# A minibinder for a Corynebacterium DUF6891 protein

The starting design is a 91-residue helical minibinder set against a DUF6891 domain-containing protein from Corynebacterium. Its second helix lays a row of arginines along an acidic surface, while the loop between its third and fourth helices meets a target loop. All structures and outcomes here are computed; none comes from an experiment.

Target sequence: MTHPWNTRPADYSLPAHWPMDEEDRDYLTDYLWSLVVRGESDPGYYLDALGEELPDVDETETRAFVDDLFALRRRQQEELGAQPTSRLTQAFAELETIGVIAREDFTCCGTCGHAEIGGERENMPDARGFVYYHQQDTERLIEDRATYIGYGVFLDSHLSADEWEALSEAEKDTTYHRLTIGLMRDEVIPVLRRHGIDVEWDENPGARILLTDVDYFATL

Starting binder: MRRYTLEEKEEIFEEFLDNKEEVLEEYKREHPREYRRMRRQLKRRLRERGVDFEDYEEFLVAQVVDIFQDQFPEVNYDFLARVLARYYRRR

Folding the sequences together gives this model.
Amino acid sequence: MTHPWNTRPADYSLPAHWPMDEEDRDYLTDYLWSLVVRGESDPGYYLDALGEELPDVDETETRAFVDDLFALRRRQQEELGAQPTSRLTQAFAELETIGVIAREDFTCCGTCGHAEIGGERENMPDARGFVYYHQQDTERLIEDRATYIGYGVFLDSHLSADEWEALSEAEKDTTYHRLTIGLMRDEVIPVLRRHGIDVEWDENPGARILLTDVDYFATL
Amino acid sequence: MRRYTLEEKEEIFEEFLDNKEEVLEEYKREHPREYRRMRRQLKRRLRERGVDFEDYEEFLVAQVVDIFQDQFPEVNYDFLARVLARYYRRR
């Protein structure tokens, strides 16, 4: 069930003259709205999608549509009032105070998120670990009020170089998993639950942590 | 209610990786709009990181990973990394 702050207005539609079948039109309409409620302010994301799906429509026309879409969302936000408070945003802010990098709507997918989350250490060089959910997770989060989060630890915050070199490859693997389970079970999950978030996890490092009763809000 | 164990999901992911072109052709046919969106998002993200599409194999793998994660959003990256490492080792 979609929160009112994120509900598509009835007067939002693609121009009727654009040459699309009904299924493509419905999909593109929903997709562009998902960018809006995620707060995506770079018109390029909208124009890339429009250009790919409507190659015969003049770019001037698609640019005008994006401007009108942004104006429509801004009017909607004025009518709805202040952006609601997110439990997840507050919980993630607390995680940062205990040395856990926490990112919402981070990158397009899990592969990119894991590749890039290490770079966030520039803002927290002594971070012990991280949690995040990515843009595809955010879309489900908005629709379902639930998301999985990815996670891990930074081993060099837990072990010296000598300690690491003393471990066999099998011991390195089990040590990483033990430290990850410990950080999540003993520190991260209690913070999330303290903020009223339902948390499900089988304490298996191969499985993400499921959060329910959460929202994502963004102002365009 | 149907659930897969992590071991069963690992087997499914390995089959996806071993059959990338077939997986992508089927996905493109069955989910053409999702396919176009996935490729567009991935290309844009790689450009933002300054990565060029010089290795076709890596782009195919990235797409298969995205398809798999969409079907099994509960798997963590550590799971994917282990399976991918095994896949590349046997290549």
């Amino acid at each position: 069930m979609t929160h009112p702050w994120n509900t598509r207005p009835a007067d939002y539609s693609l121009p009727a003259h654009w040459p699309m079948d009904e299924e493509d039109r419905d999909y593109l309409t929903d997709y562009l709205w998902s960018l809006v409620v995620r707060g995506e302010s770079d018109p390029g994301y909208y124009l890339d999608a429009l250009g790919e799906e409507l190659p015969d429509v003049d770019e001037t026309e698609t640019r005008a549509f994006v401007d009108d879409l942004f104006a429509l969302r801004r009017r909607q936000q004025e009518e709805l009032g202040a952006q609601p408070t997110s439990r997840l945003t507050q919980a993630f802010a607390e995680l940062e105070t205990i040395g856990v990098i926490a990112r919402e709507d981070f990158t397009c997918c899990g592969t990119c998120g894991h590749a890039e989350i290490g770079g966030e250490r520039e803002n927290m060089p002594d971070a012990r670990g991280f949690v995040y959910y990515h843009q595809q997770d955010t879309e489900r989060l908005i629709e379902d009020r639930a998301t999985y989060i990815g996670y891990g630890v930074f081993l060099d915050s837990h072990l010296s170089a000598d300690e690491w070199e003393a471990l066999s490859e099998a011991e390195k693997d089990t040590t990483y998993h033990r430290l990850t389970i410990g950080l999540m079970r003993d520190e991260v999950i209690p913070v999330l639950r303290r903020h009223g978030i339902d948390v499900e996890w089988d304490e298996n490092p191969g499985a993400r942590i499921l959060l329910t009763d959460v929202d994502y809000f963004a102002t365009l | 209610m149907r659930r897969y164990t992590l071991e069963e999901k690992e087997e499914i992911f390995e089959e996806f990786l071993d059959n990338k072109e077939e997986v992508l052709e089927e996905y493109k046919r069955e989910h053409p709009r999702e396919y176009r969106r996935m490729r567009r998002q991935l290309k844009r993200r790689l450009r933002e990181r300054g990565v060029d599409f010089e290795d076709y194999e890596e782009f195919l793998v990235a797409q298969v990973v995205d398809i798999f994660q969409d079907q099994f959003p509960e798997v963590n990256y550590d799971f994917l990394a282990r399976v991918l490492a095994r896949y590349y080792r046997r290549r």

Replacements are always in the binder. Each trial is compared with the parent sequence, the best design so far, and only improvements are carried forward.

## The binder's loop and its neighbors

Trial 1. Loop residue Val75 grazes target Gly206 and Arg208, and Tyr77, in helix 4, rests on target Thr111 and His114. Does the Val75Ala, Tyr77Glu variant hold on more tightly?

Prediction: Seemingly not; its grip stays similar. Ala75 remains peripheral, while Glu77 hydrogen-bonds to target Tyr132 and pairs with Arg208, perhaps offsetting the lost ring.

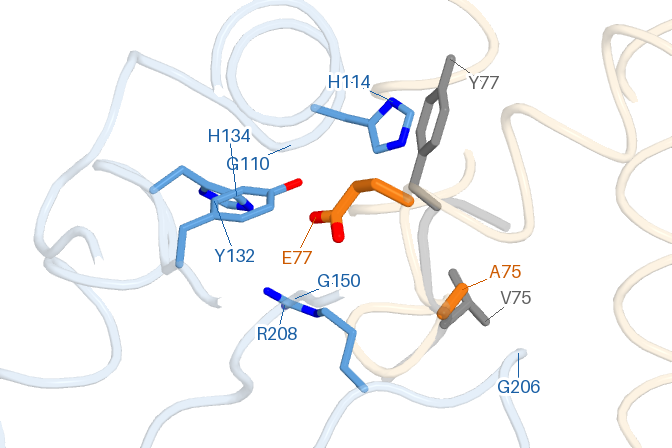
Tyr77Glu and Val75Ala with target His114, Tyr132 and Arg208, old side chains in gray, new ones in orange and target residues in blue. Here and below, any dashes link polar atoms that lie close in one sampled model; the description keeps to bonds found in a majority of the models.

Trial 2. Pro73 and Glu74 both lean on target Tyr148 and hydrogen-bond through their backbones to Arg208. Which direction does binding move with Pro73Ala and Glu74Gln?

Prediction: Sharply downward. The model cannot place the binder reliably. Proline's rigidity may hold the loop in shape, though the glutamate could matter too.

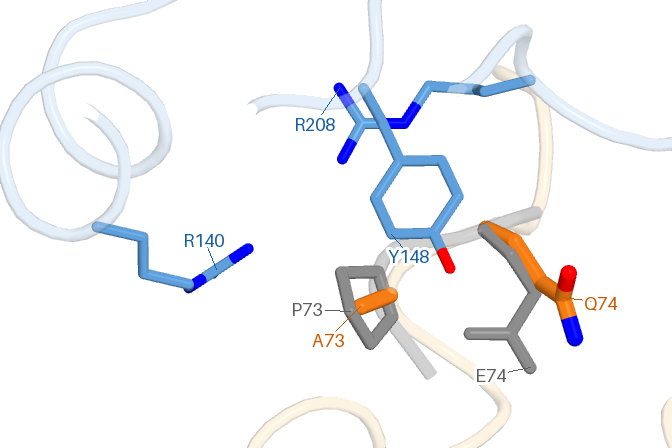
Glu74Gln and Pro73Ala with target Arg140, Tyr148 and Arg208.

## The arginine helix and flanking contacts

Trial 3. Arg33, in helix 2, forms salt bridges with target Glu23 and Asp24 and touches Tyr27. Asp66, in helix 3, meets target Cys109. Predict how Arg33Leu and Asp66Asn shift affinity.

Prediction: Upward; affinity likely rises, and this becomes the parent sequence. Leu33 nestles against target Asp24, Tyr27 and Glu53, while Asn66 stays on Cys109. Nonpolar contact with the tyrosine may help, as may shedding a negative charge near an acidic target.

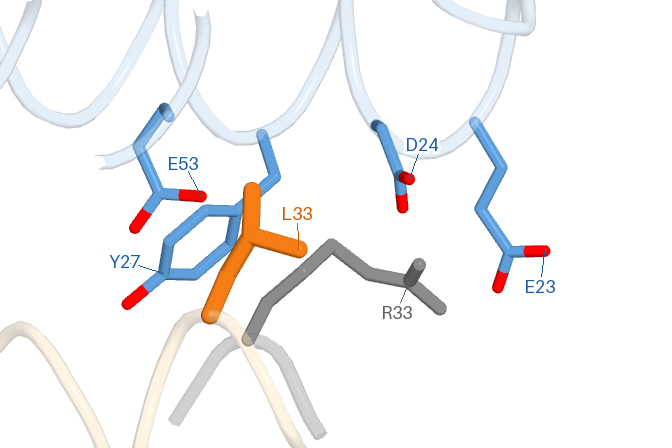
Arg33Leu with target Glu23, Asp24, Tyr27 and Glu53.

Trial 4. Beside the peripheral Val75, Asn76 fits against target Tyr151 and residues 206–208, hydrogen-bonding to the backbones of Pro205 and Gly206. Can you tell whether Val75Lys and Asn76Ala damage the interface?

Prediction: Yes, binding likely suffers badly. The binder shifts, and neither new residue keeps a stable contact. Losing the amide that anchors the loop is a plausible cause.

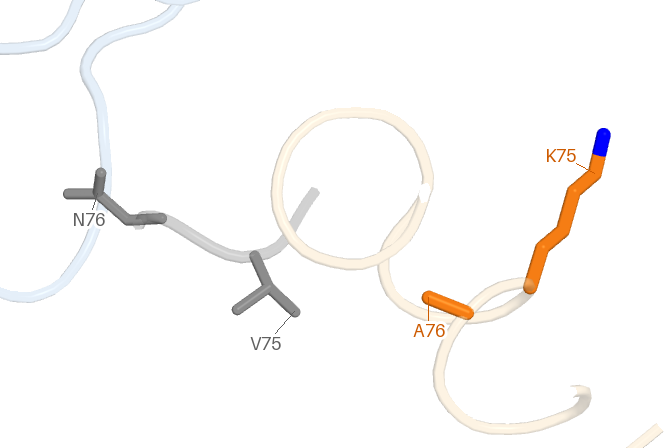
Asn76Ala and Val75Lys, with the old binder overlaid on the new pose and no target residue close enough to draw.

Trial 5. In helix 2, Arg37 contacts target Tyr27 and Tyr31 and pairs with Glu139. Gln41 hydrogen-bonds to target Tyr45, Gln136 and Glu139. Do Arg37Lys and Gln41Glu tighten the hold?

Prediction: Seemingly not; the grip is much the same. Lys37 preserves the salt bridge. Glu41 hydrogen-bonds to target Tyr31, possibly compensating for its like charge near Glu139.

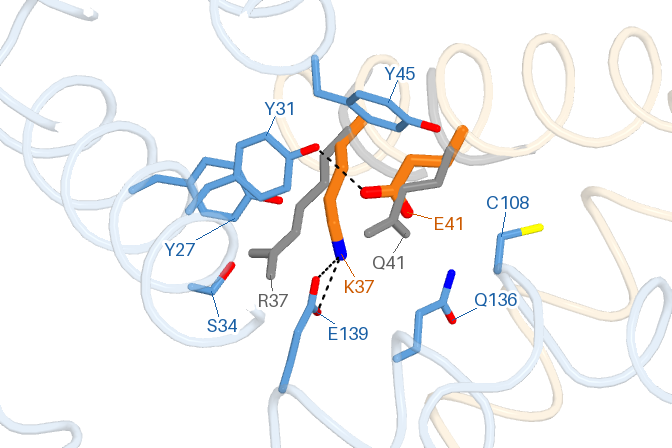
Gln41Glu and Arg37Lys with target Tyr31, Gln136 and Glu139.

Trial 6. Arg36 touches target Glu52 and pairs with Glu53. Arg44 lies on target Tyr45 and pairs with Glu40 and Asp42. Which way does binding move with Arg36Tyr and Arg44Lys?

Prediction: Steeply downward. Tyr36 only brushes target Glu52, and Lys44 keeps Tyr45 but neither acid. The binder's Arg40 also loses target Glu53. The combined loss of salt bridges probably explains the drop.

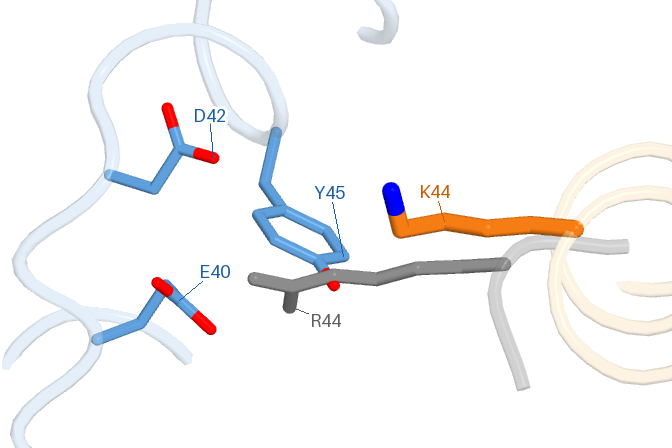
Arg44Lys with target Glu40, Asp42 and Tyr45.

Trial 7. Gln41 hydrogen-bonds to target Gln136 and Glu139, and Asn76 to the backbones of target Pro205 and Gly206. Predict the effect of Gln41Asn and Asn76Val on affinity.

Prediction: Downward; affinity likely drops greatly. The binder moves, Asn41 only skims target Tyr31, and Val76 finds no lasting partner. Like alanine, valine has no side-chain hydrogen bonds to offer, although the shortening at 41 may contribute.

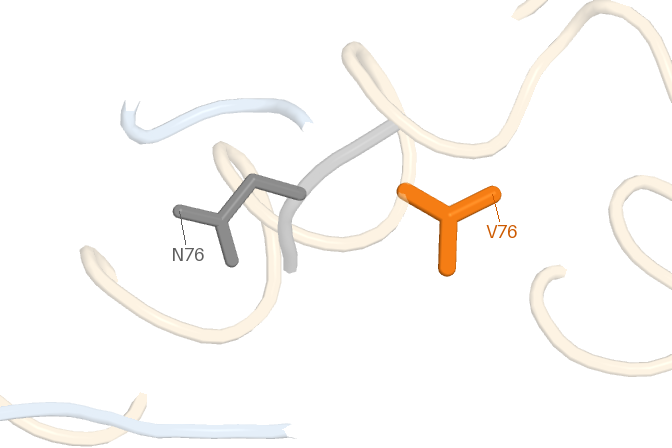
Asn76Val, with the old binder overlaid on the new pose and no target residue within drawing range.

Trial 8. Arg37 pairs with target Glu139, Arg44 with Glu40 and Asp42, Arg45 with Glu116, and helix 4's Arg82 with Asp173. Do Arg37His, Arg44Tyr, Arg45Trp and Arg82His damage the interface?

Prediction: Yes, binding likely suffers. His37 hydrogen-bonds to target Glu139, Tyr44 rests on Tyr45 and Asp48, and Trp45 covers Cys108 and Cys112. His82 hardly reaches target Asp173. Ring contacts apparently cannot repay so many lost charge pairs.

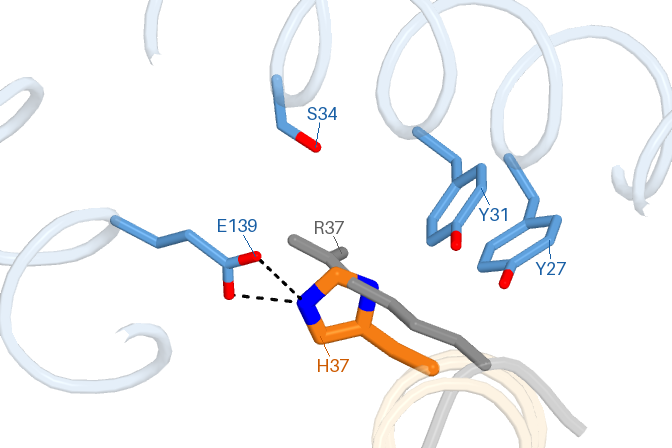
Arg37His with target Tyr27, Tyr31 and Glu139.

Trial 9. Arg37 and Arg45 pair with target Glu139 and Glu116, respectively. Asn66 touches target Cys109, and Tyr77 covers Gly110, Thr111 and His114. Does the Arg37Phe, Arg45His, Asn66Asp, Tyr77Met variant hold on more tightly?

Prediction: Seemingly not; its grip stays similar. Phe37 settles among target Tyr27, Leu28, Tyr31 and Glu53, and His45 hydrogen-bonds to Glu116. Asp66 makes only glancing contact, while Met77 keeps the tyrosine's partners. Added nonpolar contact may balance the missing salt bridges.

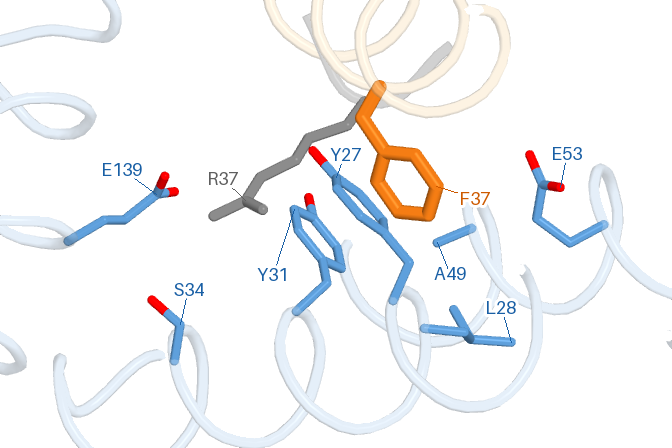
Arg37Phe with target Tyr27, Leu28, Tyr31 and Glu53.

Trial 10. Arg36 pairs with target Glu53, and Arg40 with Glu52 and Glu53. In helix 4, Asp78 hydrogen-bonds to target His114 and Tyr176, and Arg82 pairs with Asp173. Where does binding go with Arg36Gly, Arg40Phe, Asp78Ala and Arg82Met?

Prediction: Far downward. Gly36 disengages, Phe40 touches only target Asp48, and Ala78 and Met82 scarcely reach the target. Polar links vanish from two helices at once, so no single replacement can be blamed.

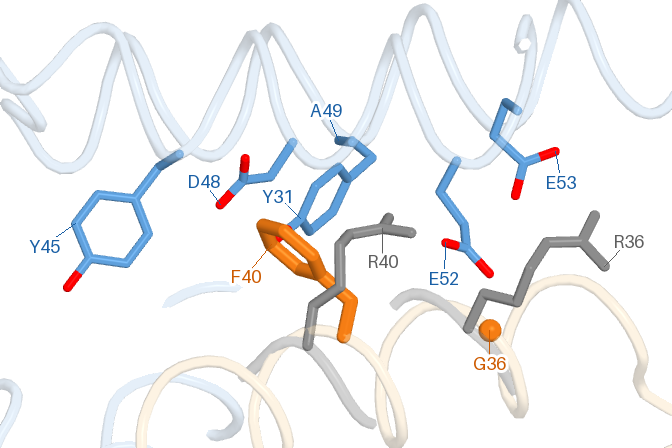
Arg40Phe and Arg36Gly with target Asp48, Glu52 and Glu53.

Trial 11. Leu6, in helix 1, sits against target Gly206, while Arg40 pairs with target Glu52 and Glu53. Predict how Leu6Asn and Arg40Phe shift affinity.

Prediction: Downward; affinity likely falls a long way. Asn6 hydrogen-bonds to target Asn204, and Phe40 lies against Tyr31, Asp48, Ala49 and Glu52. An uncharged ring seems poorly suited to these acids, though losing the leucine may also hurt.

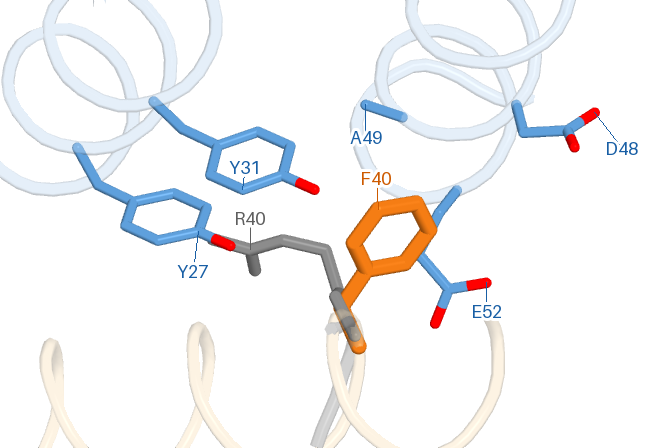
Arg40Phe with target Tyr31, Asp48, Ala49 and Glu52, the old binder overlaid on the new pose.

Trial 12. Arg36, Arg37 and Arg49 pair with target Glu53, Glu139 and Glu116, respectively, and Gln41 hydrogen-bonds to Gln136 and Glu139. Would Arg36Asn, Arg37Ala, Gln41Ile and Arg49Lys damage the interface?

Prediction: No, binding likely holds about level. Asn36 hydrogen-bonds to target Glu53, Ala37 touches Tyr31, Ile41 meets Cys108, and Lys49 retains the salt bridge. Unlike tyrosine or glycine, asparagine at 36 keeps a polar link, which may be enough.

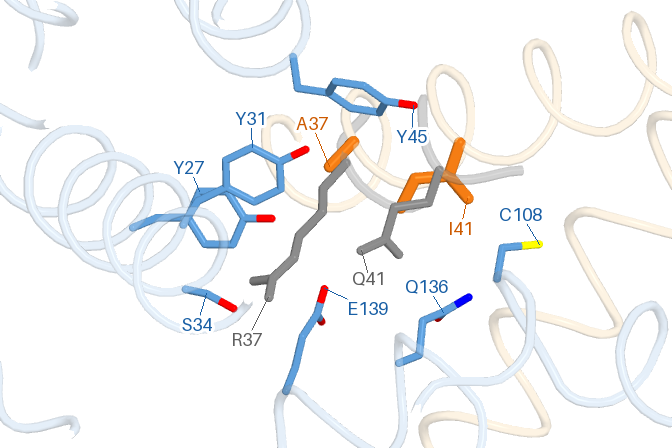
Gln41Ile and Arg37Ala with target Tyr31, Cys108 and Glu139.

## The target's Gly206 loop and His114 helix

Trial 13. Leu6 touches target Gly206, and Asn76 hydrogen-bonds to the backbones of target Pro205 and Gly206. Does the Leu6Phe, Asn76Gln variant hold on more tightly?

Prediction: Seemingly yes, and it becomes the parent sequence. Phe6 spreads over target Gly206 and Ala207. Gln76 keeps the asparagine's bonds and adds one to the backbone of target Tyr151. The broader ring, the longer amide or both could be responsible.

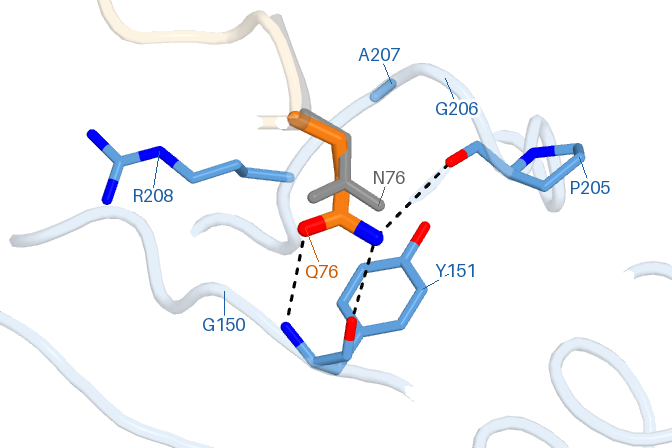
Asn76Gln with target Tyr151, Pro205, Gly206 and Arg208.

Trial 14. Arg49 pairs with target Glu116, while Asp78 now only grazes target Tyr176 and His177. Which direction does binding move with Arg49His and Asp78Phe?

Prediction: Strongly downward. His49 hydrogen-bonds to target Glu116, but Phe78 has no steady partner, the binder shifts, and its Phe6 leaves the target loop. The lost charge pair or added bulk may matter, but the contacts do not show why the binder moves.

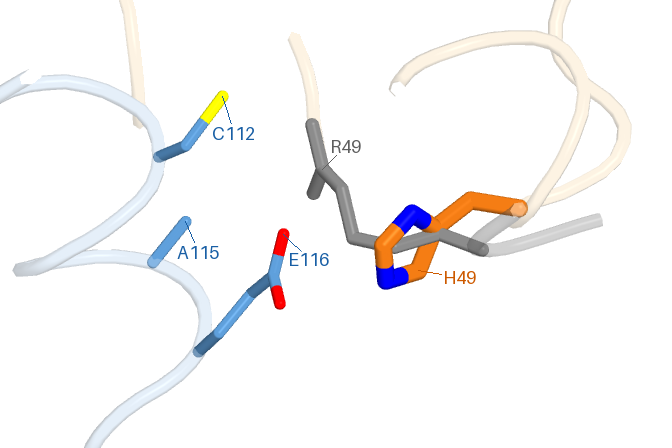
Arg49His with target Cys112, Ala115 and Glu116.

Trial 15. Met1, at the terminus, and Met38, in helix 2, make no lasting target contact. Tyr77 covers target Gly110, Thr111 and His114, and Ala81 just brushes His114. Predict how Met1Gly, Met38Asp, Tyr77Met and Ala81Met shift affinity.

Prediction: Upward; affinity likely rises, making this the parent sequence. Gly1 stays free, Asp38 hydrogen-bonds to target Gln136, Met77 keeps the same partners, and Met81 reaches His114. The new contacts at 38 and 81 are plausible contributors, though neither is tested alone.

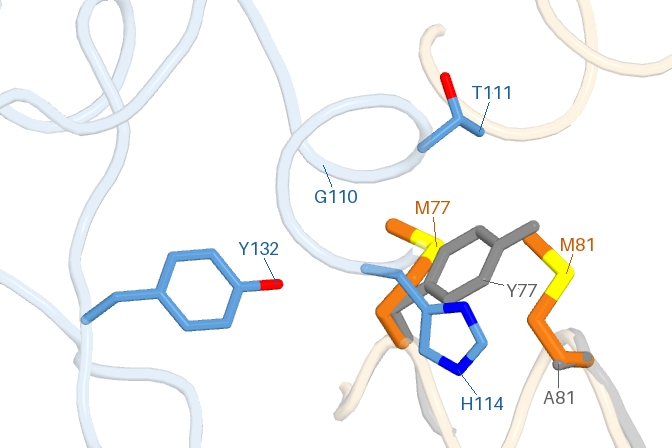
Tyr77Met and Ala81Met with target Gly110, Thr111 and His114.

## Along the second and fourth helices

Trial 16. Glu34 rests on target Tyr27, and Leu42 skims the target's Cys108–Cys112 stretch. Can you tell whether Glu34Arg and Leu42Met damage the interface?

Prediction: No, binding likely holds, without a gain. Arg34 still rests on target Tyr27, suggesting that this contact is indifferent to charge. Met42 remains marginal.

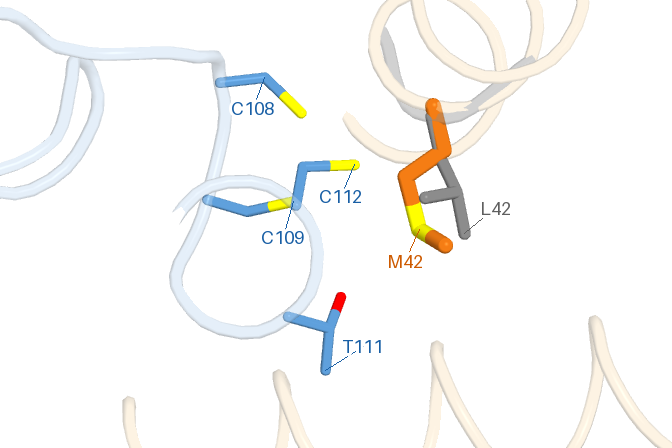
Leu42Met with target Cys108, Cys109, Thr111 and Cys112.

Trial 17. Ala85 and Tyr87, late in helix 4, have no consistent target partners. Do Ala85Arg and Tyr87Trp tighten the hold?

Prediction: Seemingly not; the grip stays similar. Neither larger side chain engages the target, presumably because both lie outside the interface.

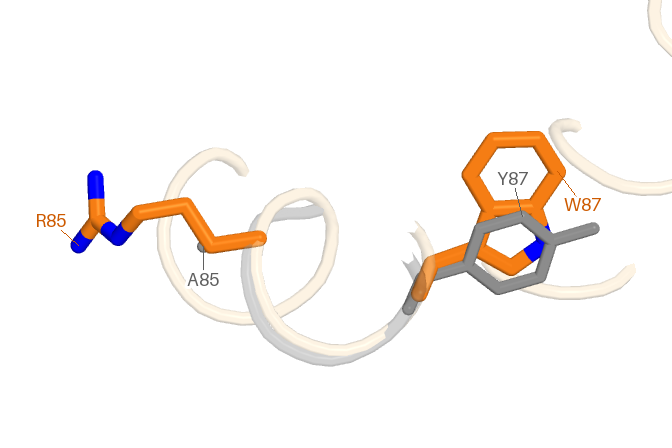
Ala85Arg and Tyr87Trp, with no target residue near enough to draw.

Trial 18. Arg45 lies across target Thr107, Cys108 and Cys112 and pairs with Glu116. Loop residue Gln76 hydrogen-bonds to the backbones of target Tyr151, Pro205 and Gly206. Which way does binding move with Arg45Leu and Gln76Tyr?

Prediction: Sharply downward. The binder is displaced, Leu45 keeps only target Cys112, and Tyr76 loses its footing. The ring probably cannot reproduce the amide's fit, and the lost salt bridge may add to the cost.

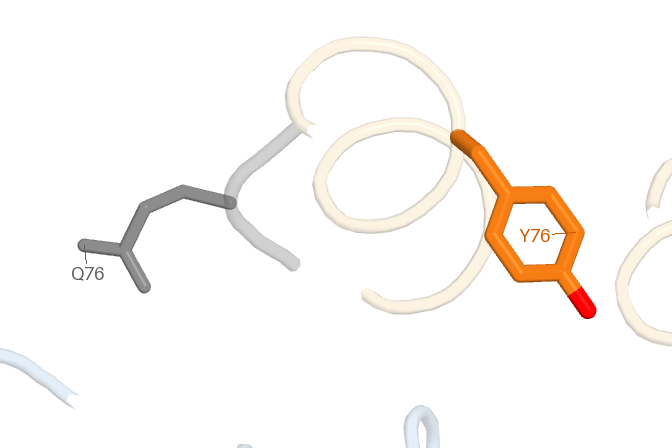
Gln76Tyr, with the old binder overlaid on the new pose and no target residue close enough to draw.

## What this target wants

The best design comes from trial 15 and carries Met1Gly, Leu6Phe, Arg33Leu, Met38Asp, Asp66Asn, Asn76Gln, Tyr77Met and Ala81Met. It is predicted to bind far better than the start, with a confidently modelled interface.

Final binder: GRRYTFEEKEEIFEEFLDNKEEVLEEYKREHPLEYRRDRRQLKRRLRERGVDFEDYEEFLVAQVVNIFQDQFPEVQMDFLMRVLARYYRRR

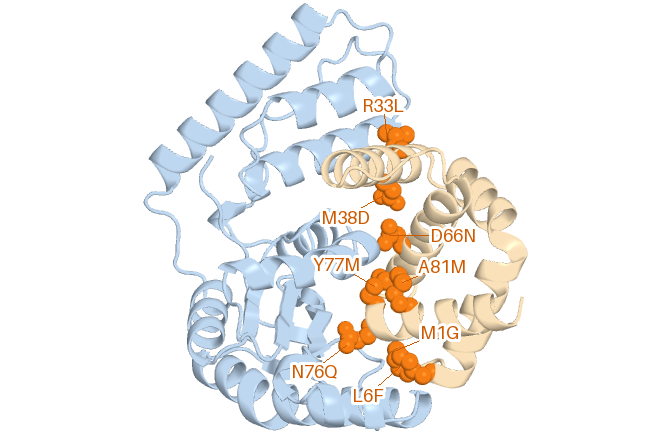
The whole final complex, with the target in pale blue, the binder in pale orange and side chains that differ from the start as orange spheres.

Because replacements come in groups, preferences at single positions are inferences. The predictions favor a binder loop fastened to the backbone of target residues 205–208, with Pro73 and Glu74 retained and an amide, glutamine or asparagine, at 76. Every variant with alanine, valine or tyrosine at 76 shifts and fares far worse.

On the binder's second helix, they favor arginine at 40 and 44 facing the target's acids, a positive charge at 49, and side chains at 36 and 45 that can bond to target Glu53 and Glu116. Positions 34, 37 and 41 appear more forgiving, and Asp38 offers a hydrogen bond to target Gln136.

Nonpolar side chains appear to suit binder position 6 over target Gly206, position 33 beside Tyr27, and positions 77 and 81 around His114. The predictions argue against phenylalanine at binder position 40, against giving up Asp78 or Arg82, and against stripping several salt bridges without supplying other polar contacts.